# Nanobody design against the toxin RelE

The target was the addiction module toxin RelE from an unclassified Candidatus Omnitrophota.

Target sequence: MYNLEISPSAFKYLEQLTKKHKNVADRIAYSLDRLRTEPLMGKKLMGELKGLRSLRVGDYRVIYCVVARKILIQVIKIGHRREIYT

Starting nanobody, numbered sequentially rather than by an antibody scheme: QVQLVESGGGLVQAGGSLRLSCAASGFPLDSSAVHWYRQAPGKEREWVAAISVMVFLKHYADSVKGRFTISRDNAKNTVYLQMNSLKPEDTAVYYCNVKRFSGDGEDSDYWGQGTQVTVSA

Predicted starting complex, target first:
Amino acid sequence: MYNLEISPSAFKYLEQLTKKHKNVADRIAYSLDRLRTEPLMGKKLMGELKGLRSLRVGDYRVIYCVVARKILIQVIKIGHRREIYT
Amino acid sequence: QVQLVESGGGLVQAGGSLRLSCAASGFPLDSSAVHWYRQAPGKEREWVAAISVMVFLKHYADSVKGRFTISRDNAKNTVYLQMNSLKPEDTAVYYCNVKRFSGDGEDSDYWGQGTQVTVSA
């Protein structure tokens, strides 16, 4: 089972979602927990984001990487699909 | 059968502490998000705190941040709300809300019956 770290910006985004869109925030947190046993579940990203993965949760995306040597998932960014790559 | 039982409410003087419990039966809480809400007489139900499936993801309303701590004990299938430095404004019925996830499918949403907290001046 992988350990999971969340960047400060992703954590803050979840905190704001929990205040305004609780079901979405809870669903995202559930999907993050699944990554600990299914680290490759997200889609591989290409181009300038090569080495990262994108997990889809409804209209939201979680950008993360897997550091296999450390058995670690690093959540980089969480955002709405229309905003996540800006 | 799914049941949620809140407990730990009561009468306490301002500045005191209480620990609320939300015990679940019929399903494991370790895959659920748990929220605490409160409702004072004549007021709308107010969100207080949340603990996600991932226990390090904890969030609080600004009015309770620094005074209240949410926690989870999976061995006892229970979520706690530790309430310190209580104020008369904290007087309310406190409800736990549990959201169960069924993978990518439909979610279930359960409420307890509530526990009364009264903070006297």

All structures and binding outcomes described here were predicted by a model, not measured.

## The CDR loops along the target's helical face

The first mutant changed serine 52 to tyrosine and valine 53 to proline in the nanobody's CDR2. Ser52 had grazed target Ala29, and Val53 had rested on target Asp33. The predicted effect was negative. Tyr52 reached the target's Ala25 and Ala29 and hydrogen-bonded to its Asp26, but Pro53 found no lasting partner, and binder Gly103 lost its backbone bond to target Arg27.

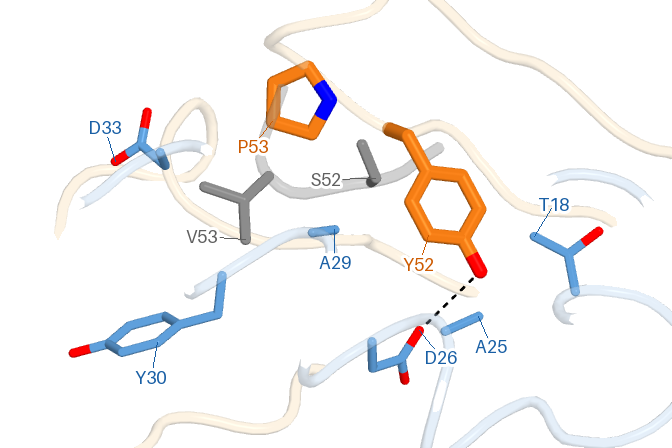
Serine 52 to tyrosine and valine 53 to proline near target Asp26, Ala29 and Asp33, with old side chains gray, new ones orange and target residues blue. These views use one predicted model apiece and draw its polar contacts as dashes; the text goes by what most predictions agree on, which may be fewer bonds.

Next came serine 31 to threonine in CDR1 and aspartate 107 to serine in CDR3. Ser31 had no regular contact, while Asp107 formed a salt bridge with target Arg27. This mutant was far inferior to the starting design by the score, and the model could not place it reliably. Losing the charge pair may have mattered, but neither mutation was tested alone.

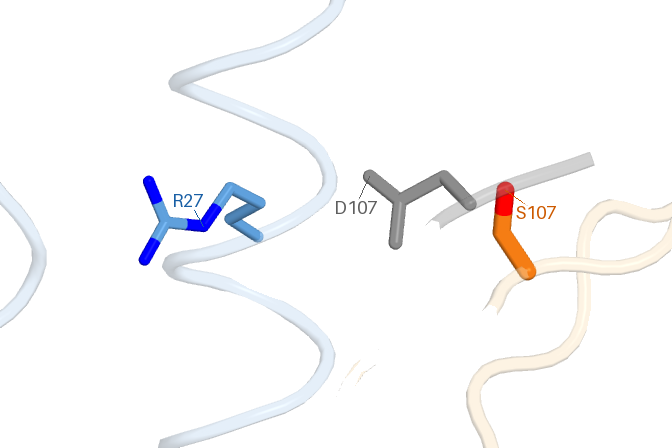
Aspartate 107 to serine beside target Arg27.

Alanine 33 to serine added a hydroxyl to a CDR1 residue lying against target Asp26. It was predicted to weaken binding. Ser33 kept the contact without gaining a hydrogen bond, and binder Gly103 again let go of target Arg27. An unpaired hydroxyl may have been costly to bury.

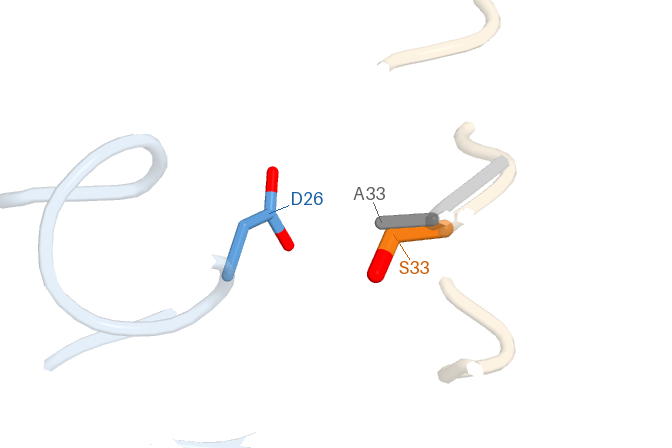
Alanine 33 to serine beside target Asp26.

Serine 52 to tyrosine was then tried alone, replacing the light touch on target Ala29 with a large ring. By the score it was inferior to the starting design. No dependable binding arrangement emerged, so contacts could not explain the result.

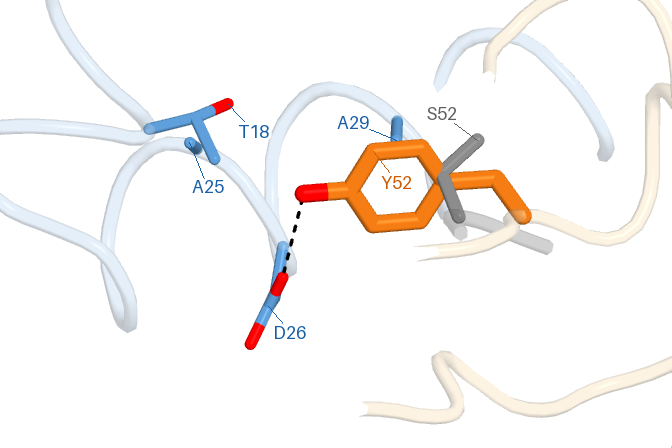
Serine 52 to tyrosine near target Thr18, Ala25, Asp26 and Ala29.

## CDR3 and the target's Tyr30

Glycine 103 to aspartate placed a side chain where only the backbone had bonded to target Arg27 and Tyr30. The predicted effect was positive, and this mutant became the working design. Asp103 hydrogen-bonded to the target's Tyr30 and formed a salt bridge with its Arg34, while the backbone of binder Ser102 picked up target Arg27. A carboxylate probably suited this arginine-rich edge.

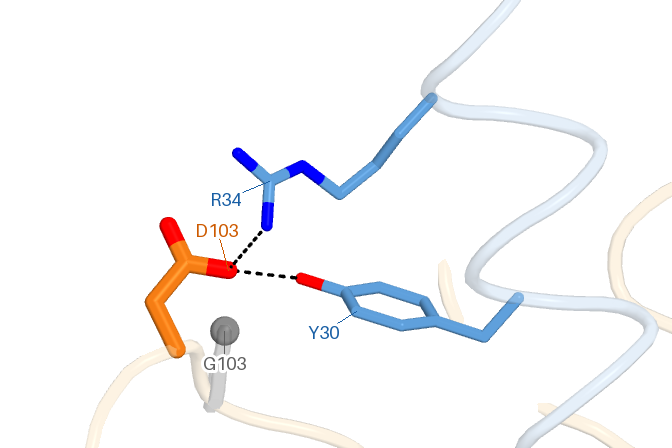
Glycine 103 to aspartate near target Tyr30 and Arg34.

## CDR2, CDR3 and the surface from target Phe11 to Ala29

The next mutant combined serine 52 to tyrosine, histidine 59 to tyrosine and lysine 99 to serine. Ser52 still only brushed target Ala29, and His59 lay on target Phe11, Leu14, Glu15 and Thr18. Lys99 hydrogen-bonded to target Asn23 and paired with target Asp26. The combination was predicted to strengthen binding greatly and became the working design.

Tyr52 now hydrogen-bonded to the target's Thr18 and covered its Ala25, Asp26 and Ala29. Tyr59 bonded to the backbone of target Phe11, and Ser99 to target Lys22 and Asp26. Binder Met54 and Val55 also gained contacts. Since Tyr52 had been unfavorable earlier, its value seemed to depend on its surroundings. Perhaps shortening residue 99 made room near target Asp26, though no mutant isolated this.

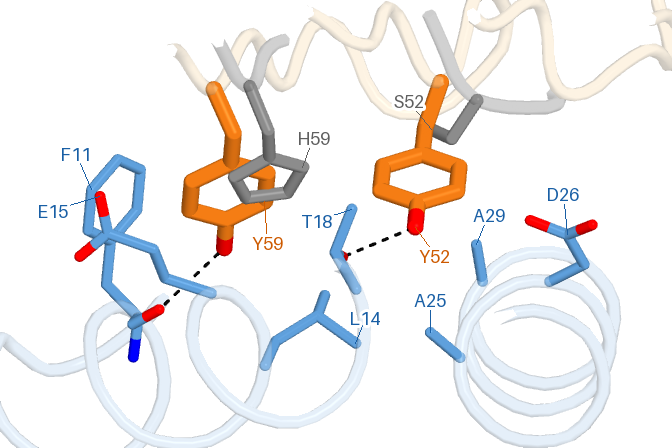
Histidine 59 to tyrosine and serine 52 to tyrosine against target Phe11, Leu14, Thr18, Asp26 and Ala29.

Tyrosine 59 to phenylalanine was paired with aspartate 107 to proline, removing the groups that bonded to the backbone of target Phe11 and to target Arg27. The mutant was superior by the score and took over as the working design. Phe59 stayed on target Phe11, Leu14 and Glu15, and Tyr52 settled against target Thr18. Pro107 hardly reached target Arg27, which the backbone of binder Gly105 now held. Neither lost bond was therefore essential in this setting, although the gain could not be assigned to either mutation.

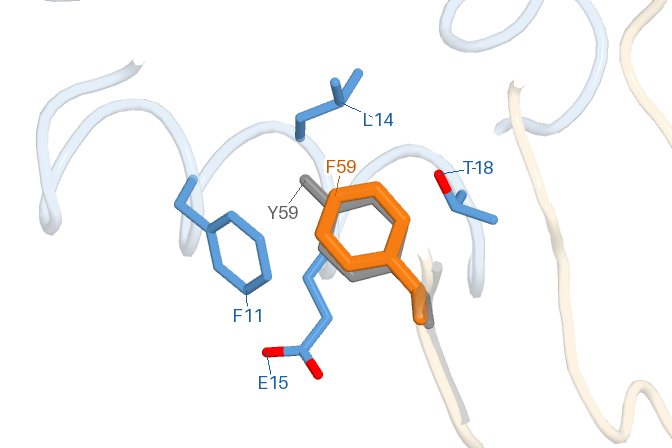
Tyrosine 59 to phenylalanine beside target Phe11, Leu14, Glu15 and Thr18.

Tyrosine 52 to lysine, lysine 58 to glutamine and phenylalanine 101 to proline followed. Tyr52 had spanned the target from Thr18 to Ala29, Lys58 had skimmed target Phe11, and Phe101 had covered target Asp26, Arg27 and Tyr30. Predicted binding weakened. Lys52 formed a salt bridge with target Asp26 but no longer reached target Ala25, Pro101 left target Asp26, and Gln58 stayed peripheral. The charge pair apparently did not repay the loss of aromatic surface.

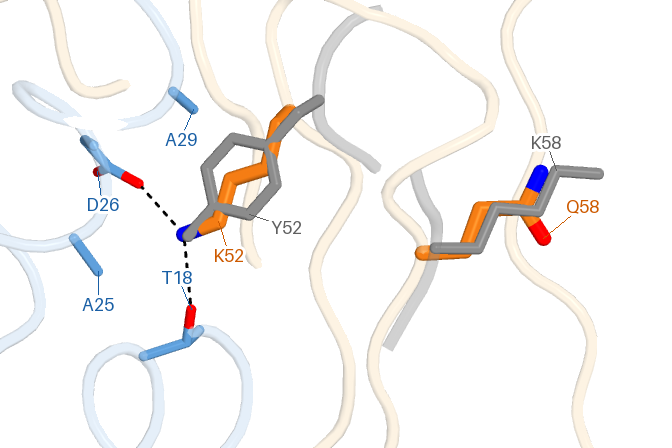
Tyrosine 52 to lysine and lysine 58 to glutamine, with target Thr18, Ala25, Asp26 and Ala29.

Another mutant changed tyrosine 52 to alanine, asparagine 97 to aspartate and serine 99 to alanine. Tyr52, Asn97 and Ser99 had hydrogen-bonded to target Thr18, Lys22 and Asp26, respectively. The predicted effect was strongly negative. Asp97 made a salt bridge with target Lys22, but both alanines were nearly out of reach of the target, and binder Met54 lost target Ala29 and Arg36. The short side chains probably left the center of the interface underfilled.

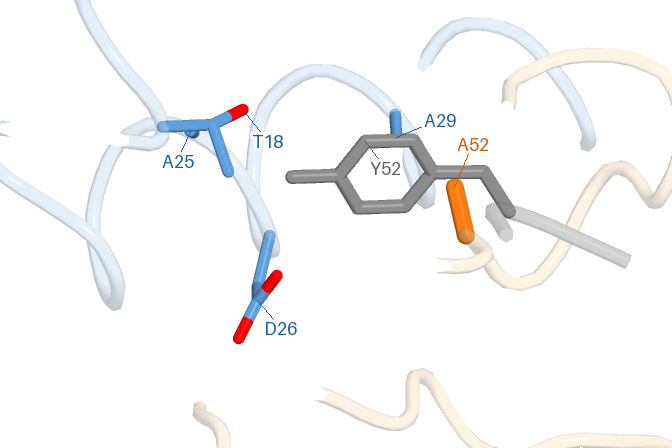
Tyrosine 52 to alanine near target Thr18, Ala25, Asp26 and Ala29.

## CDR1, CDR3 and the target's Asp26

Alanine 33 to histidine, histidine 35 to glutamate and phenylalanine 101 to tyrosine all bordered target Asp26. Ala33 had just touched it, His35 had hydrogen-bonded to it while leaning on target Lys22, and Phe101 had lain across it. The mutant was far inferior to the working design by the score, and its placement was uncertain. Glu35 could have repelled target Asp26, and His33 could have crowded it, but both explanations remained conjecture.

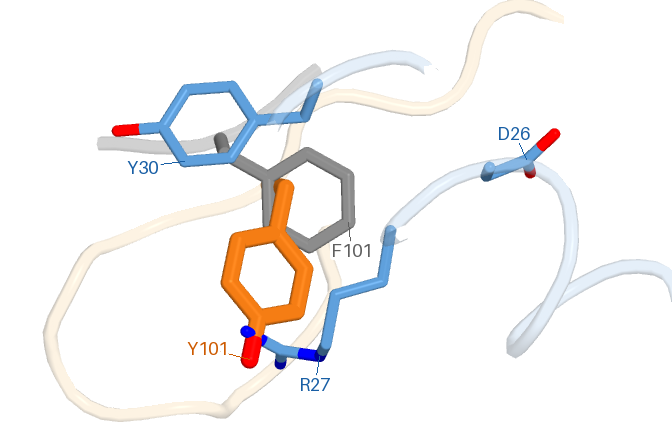
Phenylalanine 101 to tyrosine, laid onto the earlier design's pose, near target Asp26, Arg27 and Tyr30.

## Positions 52 and 59 in CDR2

Tyrosine 52 to glutamine and phenylalanine 59 to leucine removed the rings covering the target's Thr18 and Ala25 and its Phe11 and Leu14. This pair was predicted to weaken binding. Gln52 hydrogen-bonded to target Asp26 but missed the Thr18 and Ala25 surface, while Leu59 fell short of target Leu14. Binder Asp62 also lost its salt bridge with target Lys19. The smaller side chains likely fitted less closely.

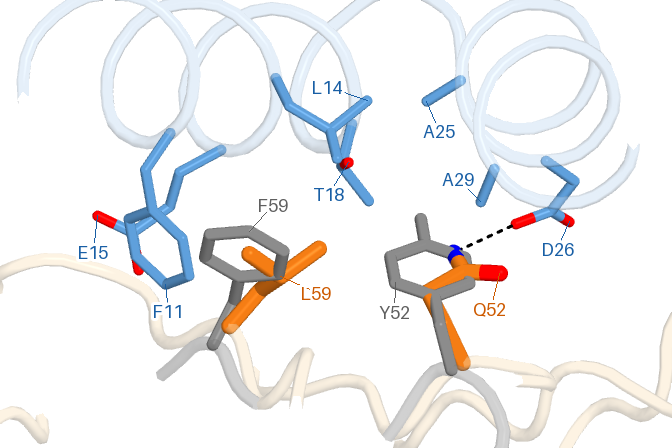
Tyrosine 52 to glutamine and phenylalanine 59 to leucine against target Phe11, Leu14, Thr18, Asp26 and Ala29.

Larger rings came with tyrosine 52 to tryptophan, phenylalanine 56 to tyrosine and phenylalanine 59 to tryptophan. Tyr52 and Phe59 held the patches just described, whereas Phe56 only grazed target Arg36. By the score, the mutant was markedly inferior. Trp52 shifted onto target Leu14, Ile28, Ala29 and Leu32, giving up the bond to target Thr18, and binder Val55 lost its hold. Trp59 kept its patch, and Tyr56 had no consistent partner. The bulk at 52 may have displaced the neighboring loop.

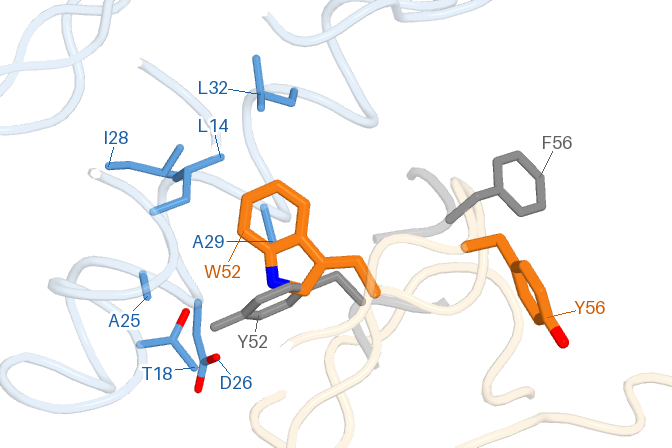
Tyrosine 52 to tryptophan and phenylalanine 56 to tyrosine, with target Leu14, Thr18, Ile28, Ala29 and Leu32.

Tyrosine 52 to serine and phenylalanine 59 to histidine restored the starting residues at the sites facing target Ala29 and Leu14. The predicted effect was sharply negative. Ser52 scarcely met target Ala29, His59 missed target Leu14, and binder Met54 and Val55 lost contacts. Ser99, Asp103 and Pro107 were evidently not enough without this aromatic pair.

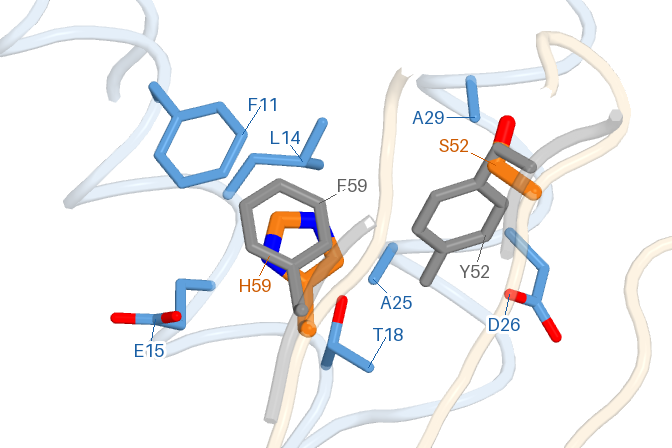
Phenylalanine 59 to histidine and tyrosine 52 to serine near target Phe11, Leu14, Thr18 and Ala29.

## CDR3 and the target's Arg27

Proline 107 to glutamine altered a residue in faint contact with target Arg27. The predicted effect was neutral, and the working design kept its proline. Gln107 merely brushed target Asn23, Asp26 and Arg27, which suggested a tolerant position at the rim.

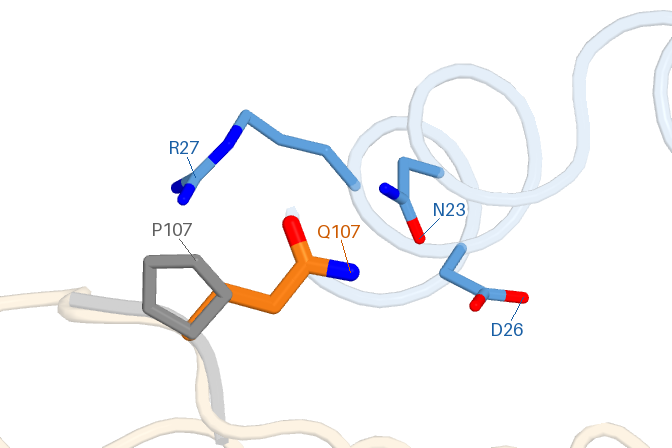
Proline 107 to glutamine near target Asn23, Asp26 and Arg27.

## CDR2 and its neighbors across the helices and strand

Tyrosine 52 to asparagine was combined with phenylalanine 56 to tyrosine and phenylalanine 59 to leucine. The old rings had bonded to target Thr18, skimmed target Arg36 and rested on target Phe11 and Leu14, respectively. The model predicted much weaker binding. Tyr56 gained hydrogen bonds to target Arg36 and the backbone of target Leu4. However, Asn52 made almost no contact, and Leu59 slid toward target Thr18 and Lys19. Gains at the edge seemingly could not replace the central packing.

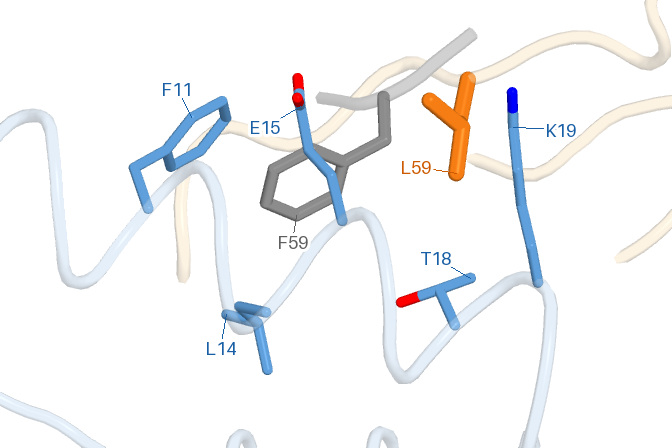
Phenylalanine 59 to leucine among target Phe11, Leu14, Glu15, Thr18 and Lys19.

Tyrosine 52 to lysine was then made alone, at the ring contacting target Thr18, Ala25, Asp26 and Ala29. It proved inferior by the score. Lys52 kept the hydrogen bond to target Thr18 and added a salt bridge with target Asp26, but lost target Ala25. Binder Met54 and Val55 lost contacts too. This single mutation showed that Tyr52 mattered in the working design, probably because its rigid ring both filled the site and positioned the loop.

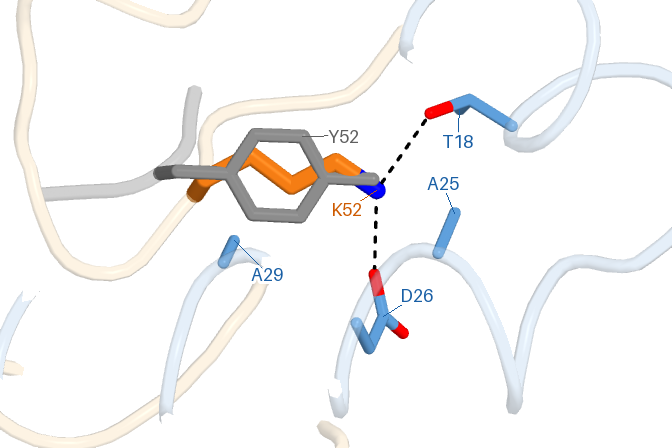
Tyrosine 52 to lysine near target Thr18, Ala25, Asp26 and Ala29.

Tyrosine 52 to asparagine returned alongside asparagine 97 to tryptophan and proline 107 to tryptophan. Tyr52 and Asn97 had hydrogen-bonded to target Thr18 and Lys22, and Pro107 had sat loosely by target Arg27. The predicted effect was heavily negative. Trp97 leaned on target Lys22 and Trp107 on target Arg27 and Tyr30, but Asn52 retained only target Ala29. Added bulk elsewhere apparently did not compensate for the missing tyrosine and hydrogen bonds.

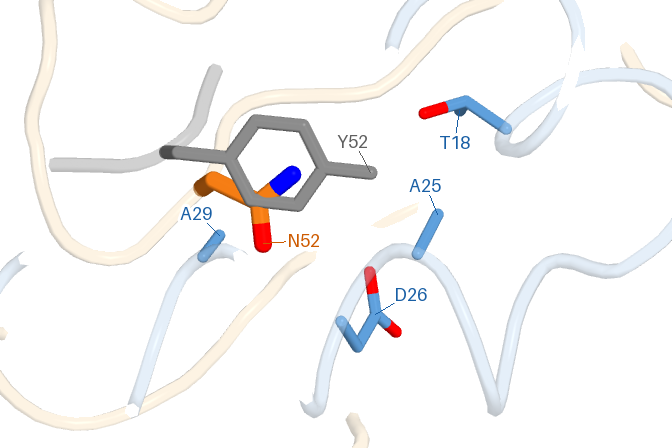
Tyrosine 52 to asparagine near target Thr18, Ala25, Asp26 and Ala29.

Methionine 54 to tryptophan, leucine 57 to phenylalanine and lysine 58 to tyrosine added aromatic rings to CDR2. Met54 had touched target Ala29 and Asp33, with a backbone bond to target Arg36. Leu57 had lain on target Ile6 and Phe11, and Lys58 was peripheral. These mutations were predicted to weaken binding severely. Trp54 gained target Tyr30 but lost the Arg36 bond, Phe57 gained target Leu14, and Tyr58 stayed at the margin. Crowding was possible, but the contacts did not explain so large a drop.

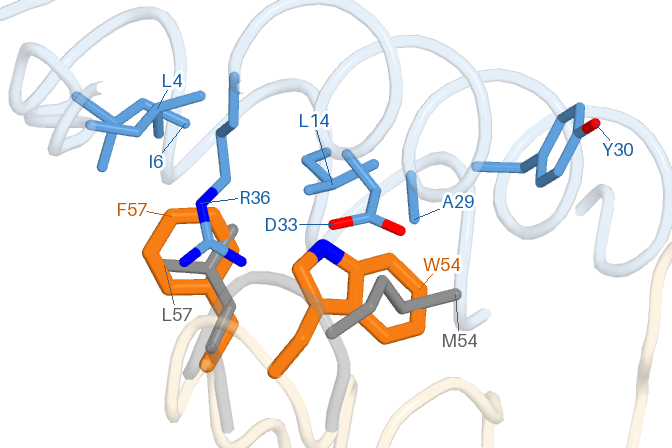
Methionine 54 to tryptophan and leucine 57 to phenylalanine near target Ile6, Leu14, Tyr30, Asp33 and Arg36.

## The interface as a whole

The best design carried Tyr52, Phe59, Ser99, Asp103 and Pro107. It was far superior to the start by the score, and its interface was predicted with confidence.

Final sequence: QVQLVESGGGLVQAGGSLRLSCAASGFPLDSSAVHWYRQAPGKEREWVAAIYVMVFLKFYADSVKGRFTISRDNAKNTVYLQMNSLKPEDTAVYYCNVSRFSDDGEPSDYWGQGTQVTVSA

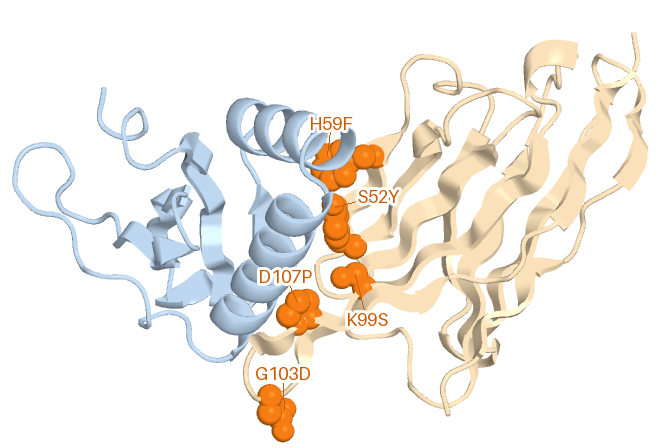
The final complex, with the target pale blue, the binder pale orange and side chains that differ from the start as orange spheres.

The predictions favored two aromatic anchors: tyrosine at 52, bonding to target Thr18 and covering target Ala25, Asp26 and Ala29, and phenylalanine at 59, on target Phe11, Leu14 and Glu15. Tyr52 was favorable only in designs that also had Ser99 and Tyr59 or Phe59. Around these anchors, the favored design kept medium-sized hydrophobic residues at 54, 55 and 57.

It met target Lys22 and Asp26 with the hydrogen-bonding side chains of His35, Asn97 and Ser99, and laid Phe101 across target Arg27 and Tyr30. Aspartate at 103 was favored when introduced, although its contacts were not among the steady ones in the final model. Position 107 accepted proline or glutamine.

The predictions disfavored trading Tyr52 for a smaller, charged or bulkier residue, and enlarging Ala33. Mutants that put an acid at 35 or crowded CDR2 with more rings also fared poorly, though those changes were tested only in combination. Overall, the model favored a close fit at the center over extra contacts at the edge.